An isoleucine on the target, a GYD domain-containing protein from Devosia sp., lay where the first two helices of a 63-residue minibinder met a largely helical surface. All structures and outcomes described here were computed, so each verdict reflects a predicted interface and not a measured affinity.

The target sequence was: MPKYIALIHRTDQGRKTLKDGPARLDASKSLAAKFNCTLTDFYYTVGQYDQIAIIEAPDELSAAKCKSAVEAIGAIHMSQMRLFDVDEYRAIAAAI

The starting binder was: SYLAFILDQVERAERGESSELTIEALIVAVETDLAKHPGDPNVEAWREARARLLRELERVEAQ

The two are predicted to dock like this:
């Protein structure tokens, strides 16, 4: 199943409510499931980003809908990138 | 608090400042919290927030 990484920054509003993070994570999991996506991994980070997540989605449209819905809440912004594991990368490399 | 954050978003929706997607996402968030914390002292406030969002969703969908 296609995998995506979400690179997440908190909005000003999200920073004001930092202790609400666990409840917002629960809501994000429910939203992902609504759009046939699964949040498989999540980490709070120290550095350039505030949080990262790994998401499985059947296609890019589902991943984009999930991203839009989560961002619509107003607590985070995210940049999303498609991931290829080592075996997927080997298949790509063999075809070029 | 998380409830205070949600209520602020509900007020924005009632002012017509929220998309249909935003209202739908907020309903999912409220329903998630209600399911996860059924014994919360604020459960009635969460139920009211849900009712307000559902009313706004109907209004937006009728347009």
């Amino acid at each position: 199943m296609p995998k995506y990484i979400a690179l997440i920054h908190r909005t000003d509003q999200g920073r004001k409510t930092l202790k609400d993070g666990p409840a917002r994570l629960d809501a994000s999991k429910s939203l992902a499931a609504k759009f046939n996506c699964t949040l498989t991994d999540f980490y709070y980070t120290v550095g350039q980003y505030d949080q990262i997540a790994i998401i499985e989605a059947p296609d890019e449209l589902s991943a984009a809908k999930c991203k839009s819905a989560v961002e619509a809440i107003g607590a985070i912004h995210m940049s999303q990138m498609r991931l290829f594991d080592v075996d997927e990368y080997r298949a790509i490399a063999a075809a070029i | 608090s998380y409830l205070a954050f949600i209520l602020d978003q509900v007020e924005r929706a009632e002012r017509g400042e929220s998309s249909e997607l935003t209202i739908e996402a907020l309903i999912v968030a409220v329903e998630t919290d209600l399911a996860k914390h059924p014994g919360d002292p604020n459960v009635e406030a969460w139920r009211e927030a849900r009712a307000r969002l559902l009313r706004e969703l109907e209004r937006v969908e009728a347009q």

That isoleucine, target Ile73, touched binder Phe5 in the first helix and Ala25 and Leu26 in the second. Target Ala27, Leu31, Ala69 and Ala72 offered more nonpolar surface, while target Asp20, Ser30 and Asp26 made polar contacts with binder Tyr2, Thr32 and Lys36, respectively. Each round altered the baseline, the best design up to that point, and only changes that improved on it were carried forward.

In round 1, the Phe5→Tyr variant was predicted to bind the target far worse. The phenylalanine had rested against target Gln13 and Ile73, and with tyrosine no reliable binding geometry emerged. A hydroxyl is costly to bury without a partner, and in this sequence it may have been unable to reach one.

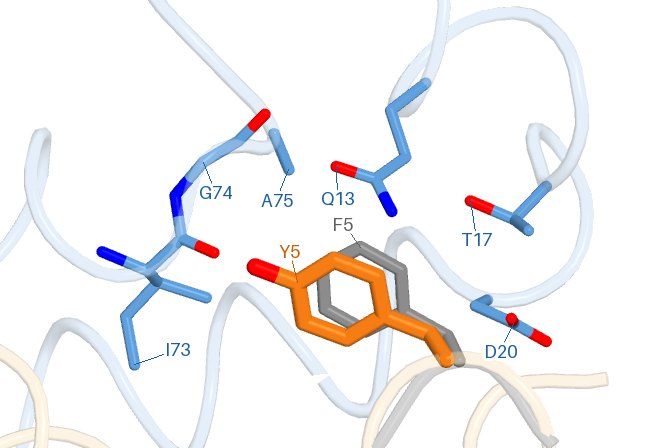
Phe5→Tyr is overlaid on the baseline pose, with the old side chain gray, the new one orange and target residues, including Gln13 and Ile73, blue. Here and below, any dashes link polar atoms that lie close in one sampled model; the text goes by what most predictions agree on, which may be fewer bonds.

The Arg50→Tyr variant of round 2 was expected to bind far less avidly than the baseline. Arg50, in the binder's third helix, had no persistent contact with the target, yet the variant could not be placed with confidence. The contacts did not explain this result.

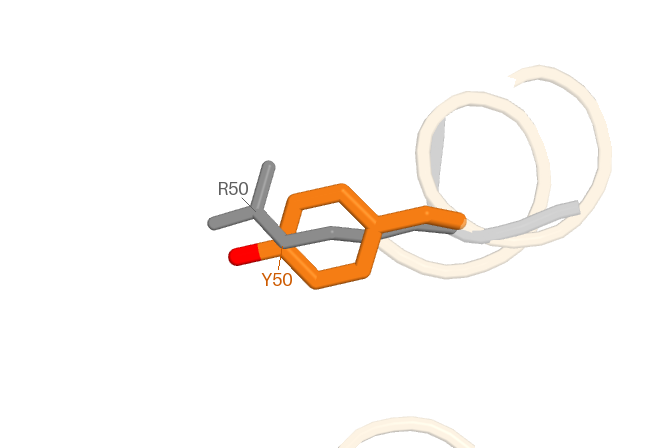
Arg50→Tyr is shown with no target residue near enough to draw.

With Gln9→Leu applied in round 3, predicted binding was roughly maintained. The glutamine, in the first helix, had only grazed target Gln13 and Ile73. Leucine settled against Ile73, a natural nonpolar pairing, but binder Thr22 lost contact with target Ala72. Gain and loss may have cancelled, and the change was not kept.

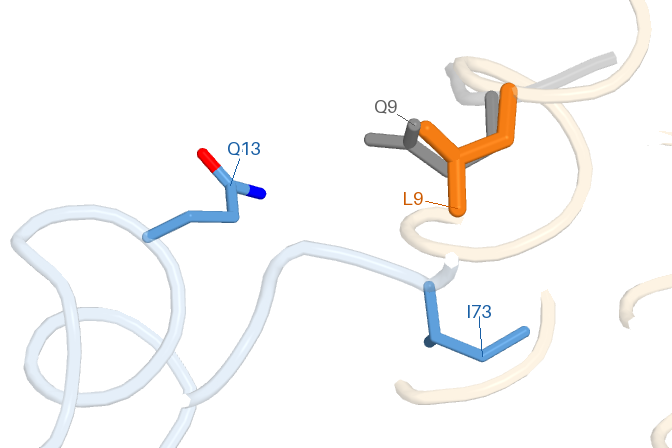
Gln9→Leu is shown beside target Gln13 and Ile73.

In round 4, the computed affinity of the Tyr2→Phe variant declined relative to the baseline. Either ring, near the start of the first helix, lay against target Asp20, Ala23 and Arg24, and the binder's backbone hydrogen bond to Asp20 survived. Farther off, binder Leu26 parted from target Ile73, suggesting that removal of the hydroxyl subtly altered how the binder sat.

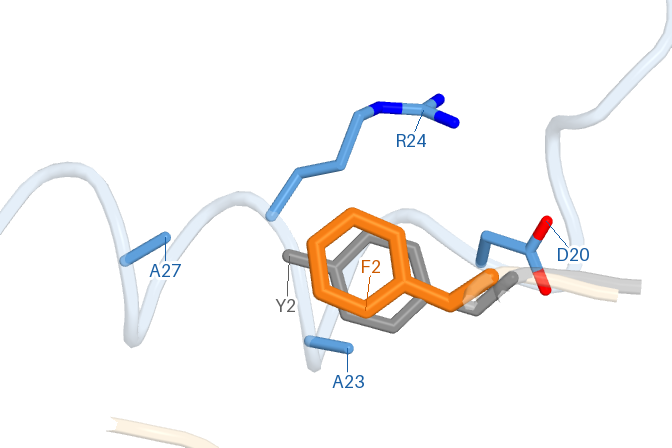
Tyr2→Phe is shown with target Asp20, Ala23, Arg24 and Ala27.

With Phe5→Tyr + Arg12→His + Leu26→Ala in round 5, the modelled binder appeared to hold the target far less tightly. Binder Phe5 and Leu26 had both covered target Ile73, whereas Arg12, in the first helix, had no lasting partner. The variant's position was uncertain. Shortening Leu26 could have uncovered nonpolar surface, although the tyrosine alone had already caused a large decline.

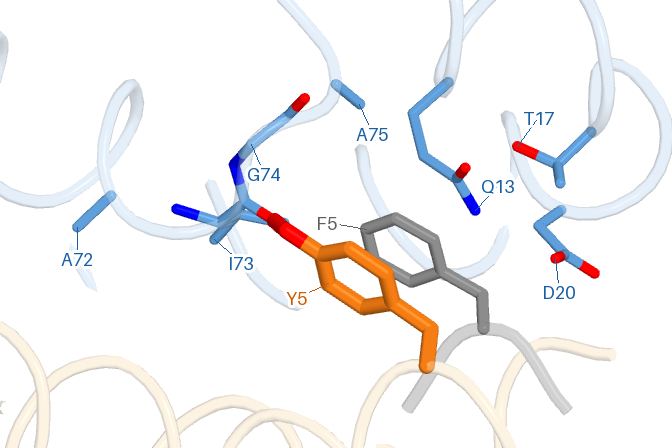
Phe5→Tyr is shown among target residues including Gln13, Ala72 and Ile73.

When Val28→Leu was introduced in round 6, the computed verdict for binding was severe impairment. The valine had fitted against target Ser30 and Leu31 from the middle of the second helix, and leucine yielded no dependable complex. Both are nonpolar, so the likely difficulty was shape, since leucine reaches farther and branches at a different carbon.

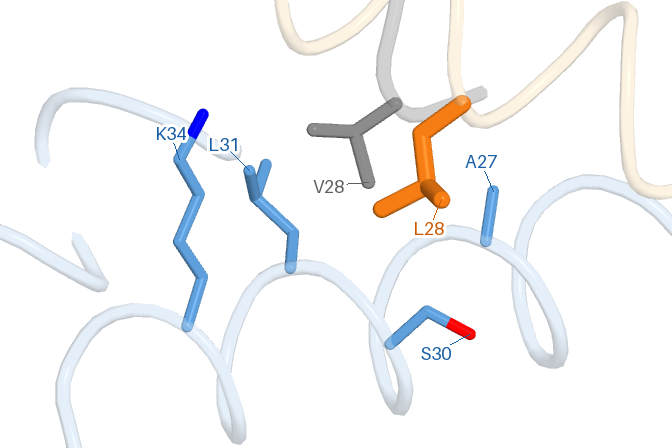
Val28→Leu is shown facing target Ala27, Ser30, Leu31 and Lys34.

In round 7, the Asp8→Asn + Arg12→Phe + Asp33→Ser variant was predicted to bind much worse. Binder Asp8, in the first helix, had only brushed target Gln13, and Asp33, in the second, had skimmed target Ala23, while Arg12 had no regular contact. Even so, the arrangement became ill defined. Removing these charges may have disturbed the binder itself, but no single change could be blamed.

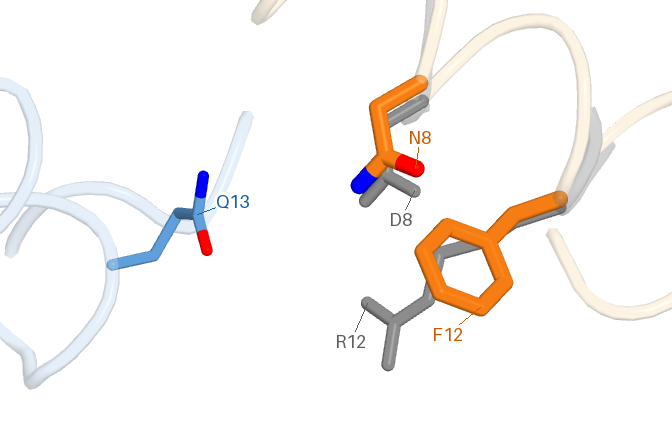
Asp8→Asn and Arg12→Phe are shown with target Gln13.

The Ser1→Asp + Phe5→Gln + Arg12→Ala variant of round 8 was expected to bind far less avidly than the baseline. No trustworthy placement was found. Ser1, at the binder's tip, had lightly touched target Asp20, so an aspartate might have been repelled. Glutamine also removed the ring that had lain on target Gln13 and Ile73, while Arg12 had no stable contact to lose.

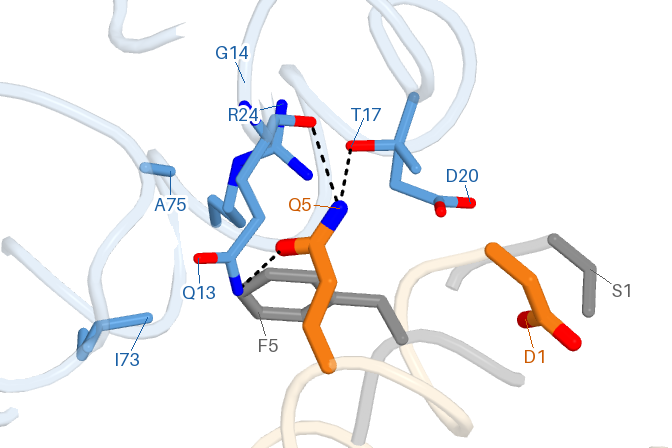
Phe5→Gln and Ser1→Asp are shown with target residues including Gln13, Asp20 and Ile73.

With Ser1→Ile + Phe5→Leu + Ala25→Asp applied in round 9, predicted binding was greatly reduced. Binder Ala25 had nestled against target Leu31 and Ile73, a poor setting for a carboxylate that needs water or polar partners. That was a plausible reason why no clear binding mode remained, though the lost ring at position 5 and the bulkier tip could have contributed.

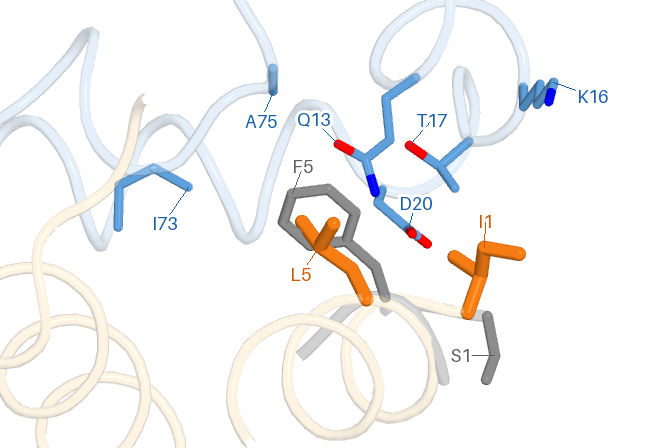
Phe5→Leu and Ser1→Ile are overlaid on the baseline pose near target Gln13, Lys16, Asp20 and Ile73.

In round 10, the computed affinity of the Tyr2→Phe + Leu21→Ala + Lys36→Glu variant fell far below that of the baseline. In the binder's second helix, Leu21 had covered target Ser68 and Ala69, and Lys36 had formed a salt bridge with target Asp26. The new contacts were unresolved, but alanine presumably surrendered packing and glutamate set like charges together, alongside a change already unfavorable by itself.

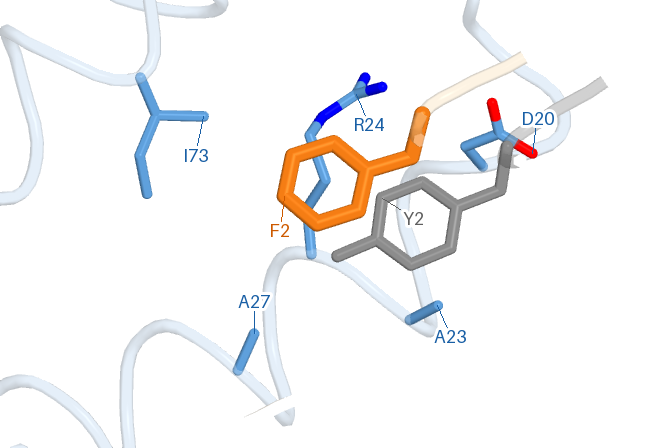
Tyr2→Phe is shown near target Asp20, Ala23, Arg24, Ala27 and Ile73.

With Ala25→Glu in round 11, the modelled binder appeared to bind much less tightly. A methyl group lying against target Leu31 and Ile73 gave way to a long, charged side chain, and no credible complex resulted. Crowding, burial of charge or both could have been responsible.

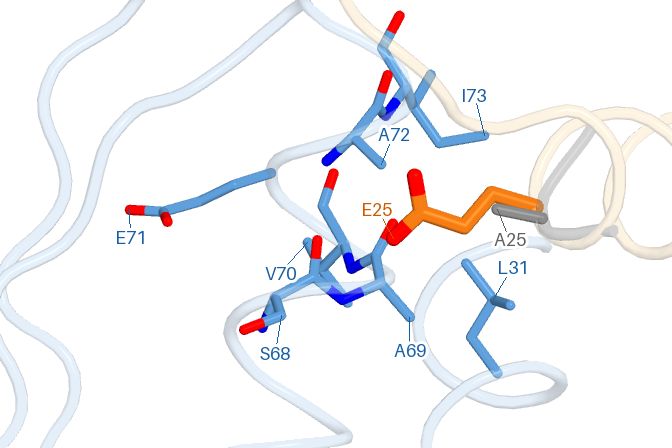
Ala25→Glu is overlaid on the baseline pose near target Leu31, Ala69 and Ile73.

When Leu21→Glu was introduced in round 12, the predicted verdict was a large impairment of binding. The leucine's packing against target Ser68 and Ala69 had no reliable counterpart in the variant, whose orientation was doubtful. These small, uncharged residues probably offered a glutamate little compensation for shedding water.

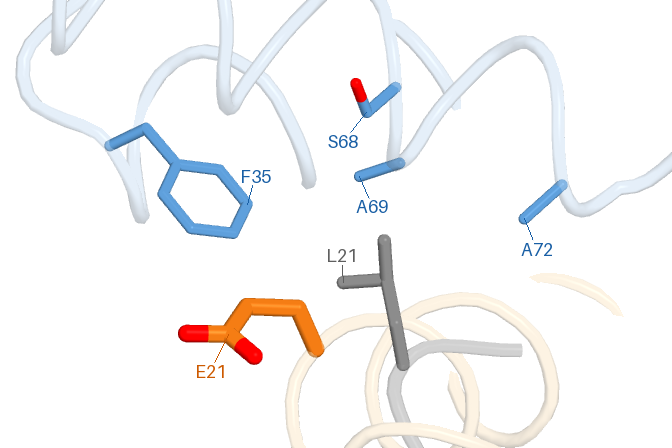
Leu21→Glu is shown with target Phe35, Ser68, Ala69 and Ala72.

In round 13, the Asp33→Ser variant was predicted to bind about as well as the baseline, which was retained. The aspartate had made only glancing contact with target Ala23, and serine made none that persisted. The charge therefore seemed dispensable, implying that the decline in round 7 involved the other changes or their combination with this one.

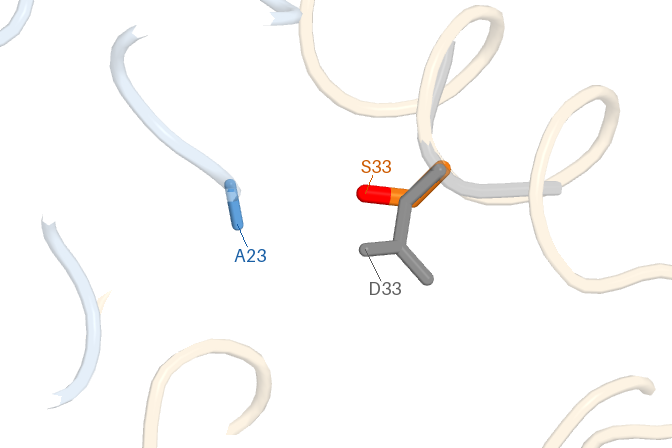
Asp33→Ser is shown beside target Ala23.

The Tyr2→Arg variant of round 14 was expected to bind far less avidly than the baseline. Tyrosine had spread its ring across target Asp20, Ala23 and Arg24, whereas arginine left the binder without a well-defined position. Although it might have paired with Asp20, the loss of a rigid aromatic face or repulsion from Arg24 may have mattered more.

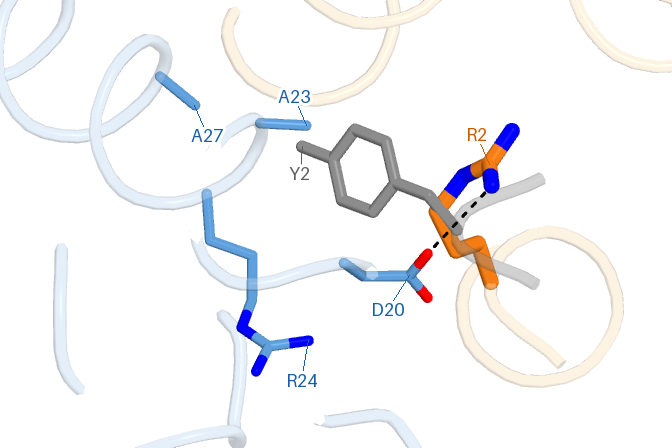
Tyr2→Arg is shown with target Asp20, Ala23, Arg24 and Ala27.

With Tyr2→Phe + Ala25→Leu + Asp33→Asn applied in round 15, modelled binding was sharply reduced. The variant could not be positioned reliably. Leucine matched the nonpolar character of target Leu31 and Ile73 but may have been too large for the space alanine had occupied. Its effect could not be separated from the lost hydroxyl at binder position 2 or the peripheral change at 33.

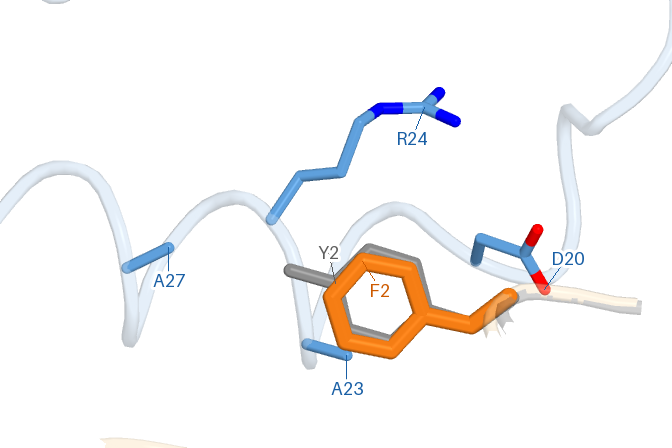
Tyr2→Phe is overlaid on the baseline pose beside target Asp20, Ala23, Arg24 and Ala27.

In round 16, the computed affinity of the Phe5→Tyr + Gln9→Leu + Ala25→Ser variant improved greatly, and it became the baseline. Where phenylalanine had leaned on target Gln13 and Ile73, Tyr5 hydrogen-bonded to the backbone of target Ile73 and Ala75. Binder Ser25 stayed against target Leu31 and traded contact with Ile73 for a hydrogen bond to the backbone of target Ala69. Binder Leu9 only grazed Ile73, and Thr22 lost its contact with target Ala72.

The tyrosine alone had been strongly unfavorable and the leucine neutral, so the changes evidently depended on one another. Serine, small enough to fit and able to bond, may have seated the binder so that the tyrosine hydroxyl found partners, but it was never tested alone.

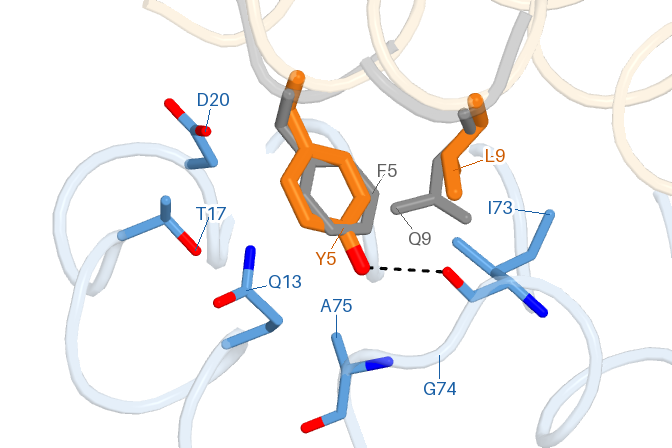
Phe5→Tyr and Gln9→Leu are shown with target residues including Gln13, Ile73 and Ala75.

With Tyr2→Phe + Tyr5→Gln + Leu9→Phe in round 17, the modelled binder appeared to bind far less tightly than the new baseline. No convincing arrangement remained. Glutamine can form hydrogen bonds, but probably lacked the reach and rigidity with which Tyr5 had met the backbone of target Ile73 and Ala75. The missing hydroxyl at binder position 2 and the added bulk at 9 were also possible causes.

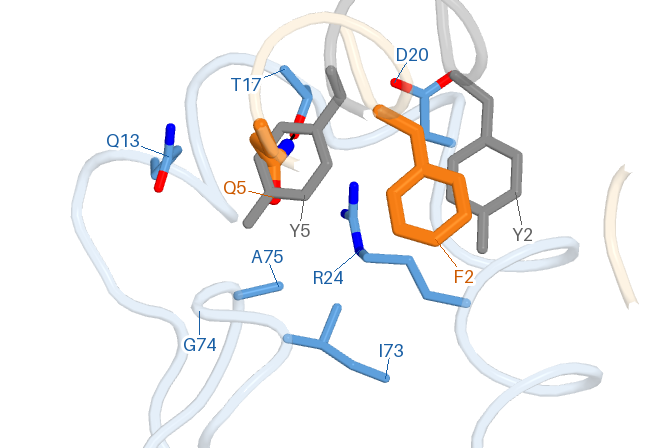
Tyr5→Gln and Tyr2→Phe are shown with target residues including Gln13, Asp20, Arg24 and Ile73.

When Ala29→Met was introduced in round 18, the predicted verdict for binding was improvement, and the change was kept. The alanine, in the second helix, had scarcely reached target Ala27 and Ile73. Methionine packed against both, suggesting that its flexible, nonpolar chain filled a gap. Binder Tyr5 meanwhile exchanged its bonds to the target backbone for a hydrogen bond to target Gln13 and packing against Asp20 and Arg24, and binder Leu26 left Ile73.

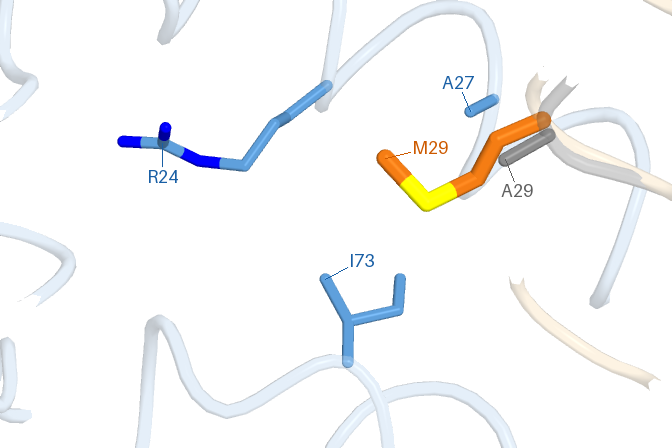
Ala29→Met is shown with target Arg24, Ala27 and Ile73.

The best design overall carried Phe5→Tyr + Gln9→Leu + Ala25→Ser + Ala29→Met. Its interface was modelled with confidence, and it was predicted to bind far better than the starting binder.

Its sequence was: SYLAYILDLVERAERGESSELTIESLIVMVETDLAKHPGDPNVEAWREARARLLRELERVEAQ

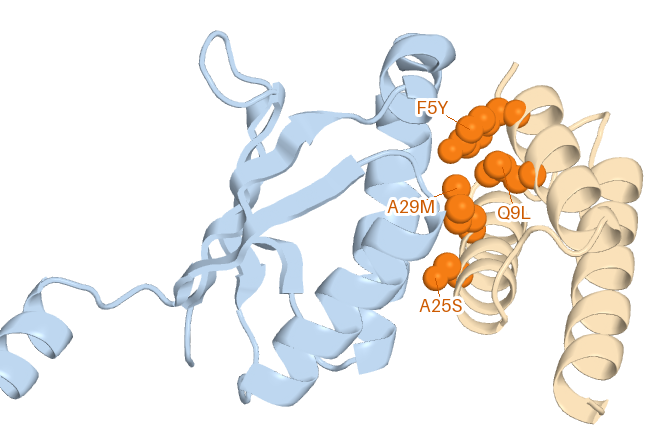
The whole final complex is shown with the target pale blue, the binder pale orange and the side chains that differ from the start as orange spheres.

The predictions favored a binder with aromatic rings on its first helix and closely sized side chains on its second. Binder Tyr2 lay over target Asp20 and Ala23, and Tyr5 bonded to target Gln13, although tyrosine at 5 was favored only in the company of Leu9 and Ser25. Along the second helix, the preferred pattern was nonpolar Leu21 against target Ser68, Ala69 and Ala72, small Ser25 bonded to the backbone of target Ala69, compact Val28 beside target Ser30 and Leu31, and longer Met29 reaching target Ala27 and Ile73. Polar links completed the modelled interface, joining binder Thr22 to the backbone of target Ala72, Thr32 to target Ser30 and Lys36 to target Asp26, though none was tested in isolation.

The predictions argued against acidic side chains at binder positions 21 and 25, extra length at 28 and replacement of Tyr2, and less directly against bulk at 25, loss of the ring at 5 and charge reversal at 36. Even distant binder Arg50 did not tolerate tyrosine. Added nonpolar bulk was favored at position 29, where the target appeared to leave room for it.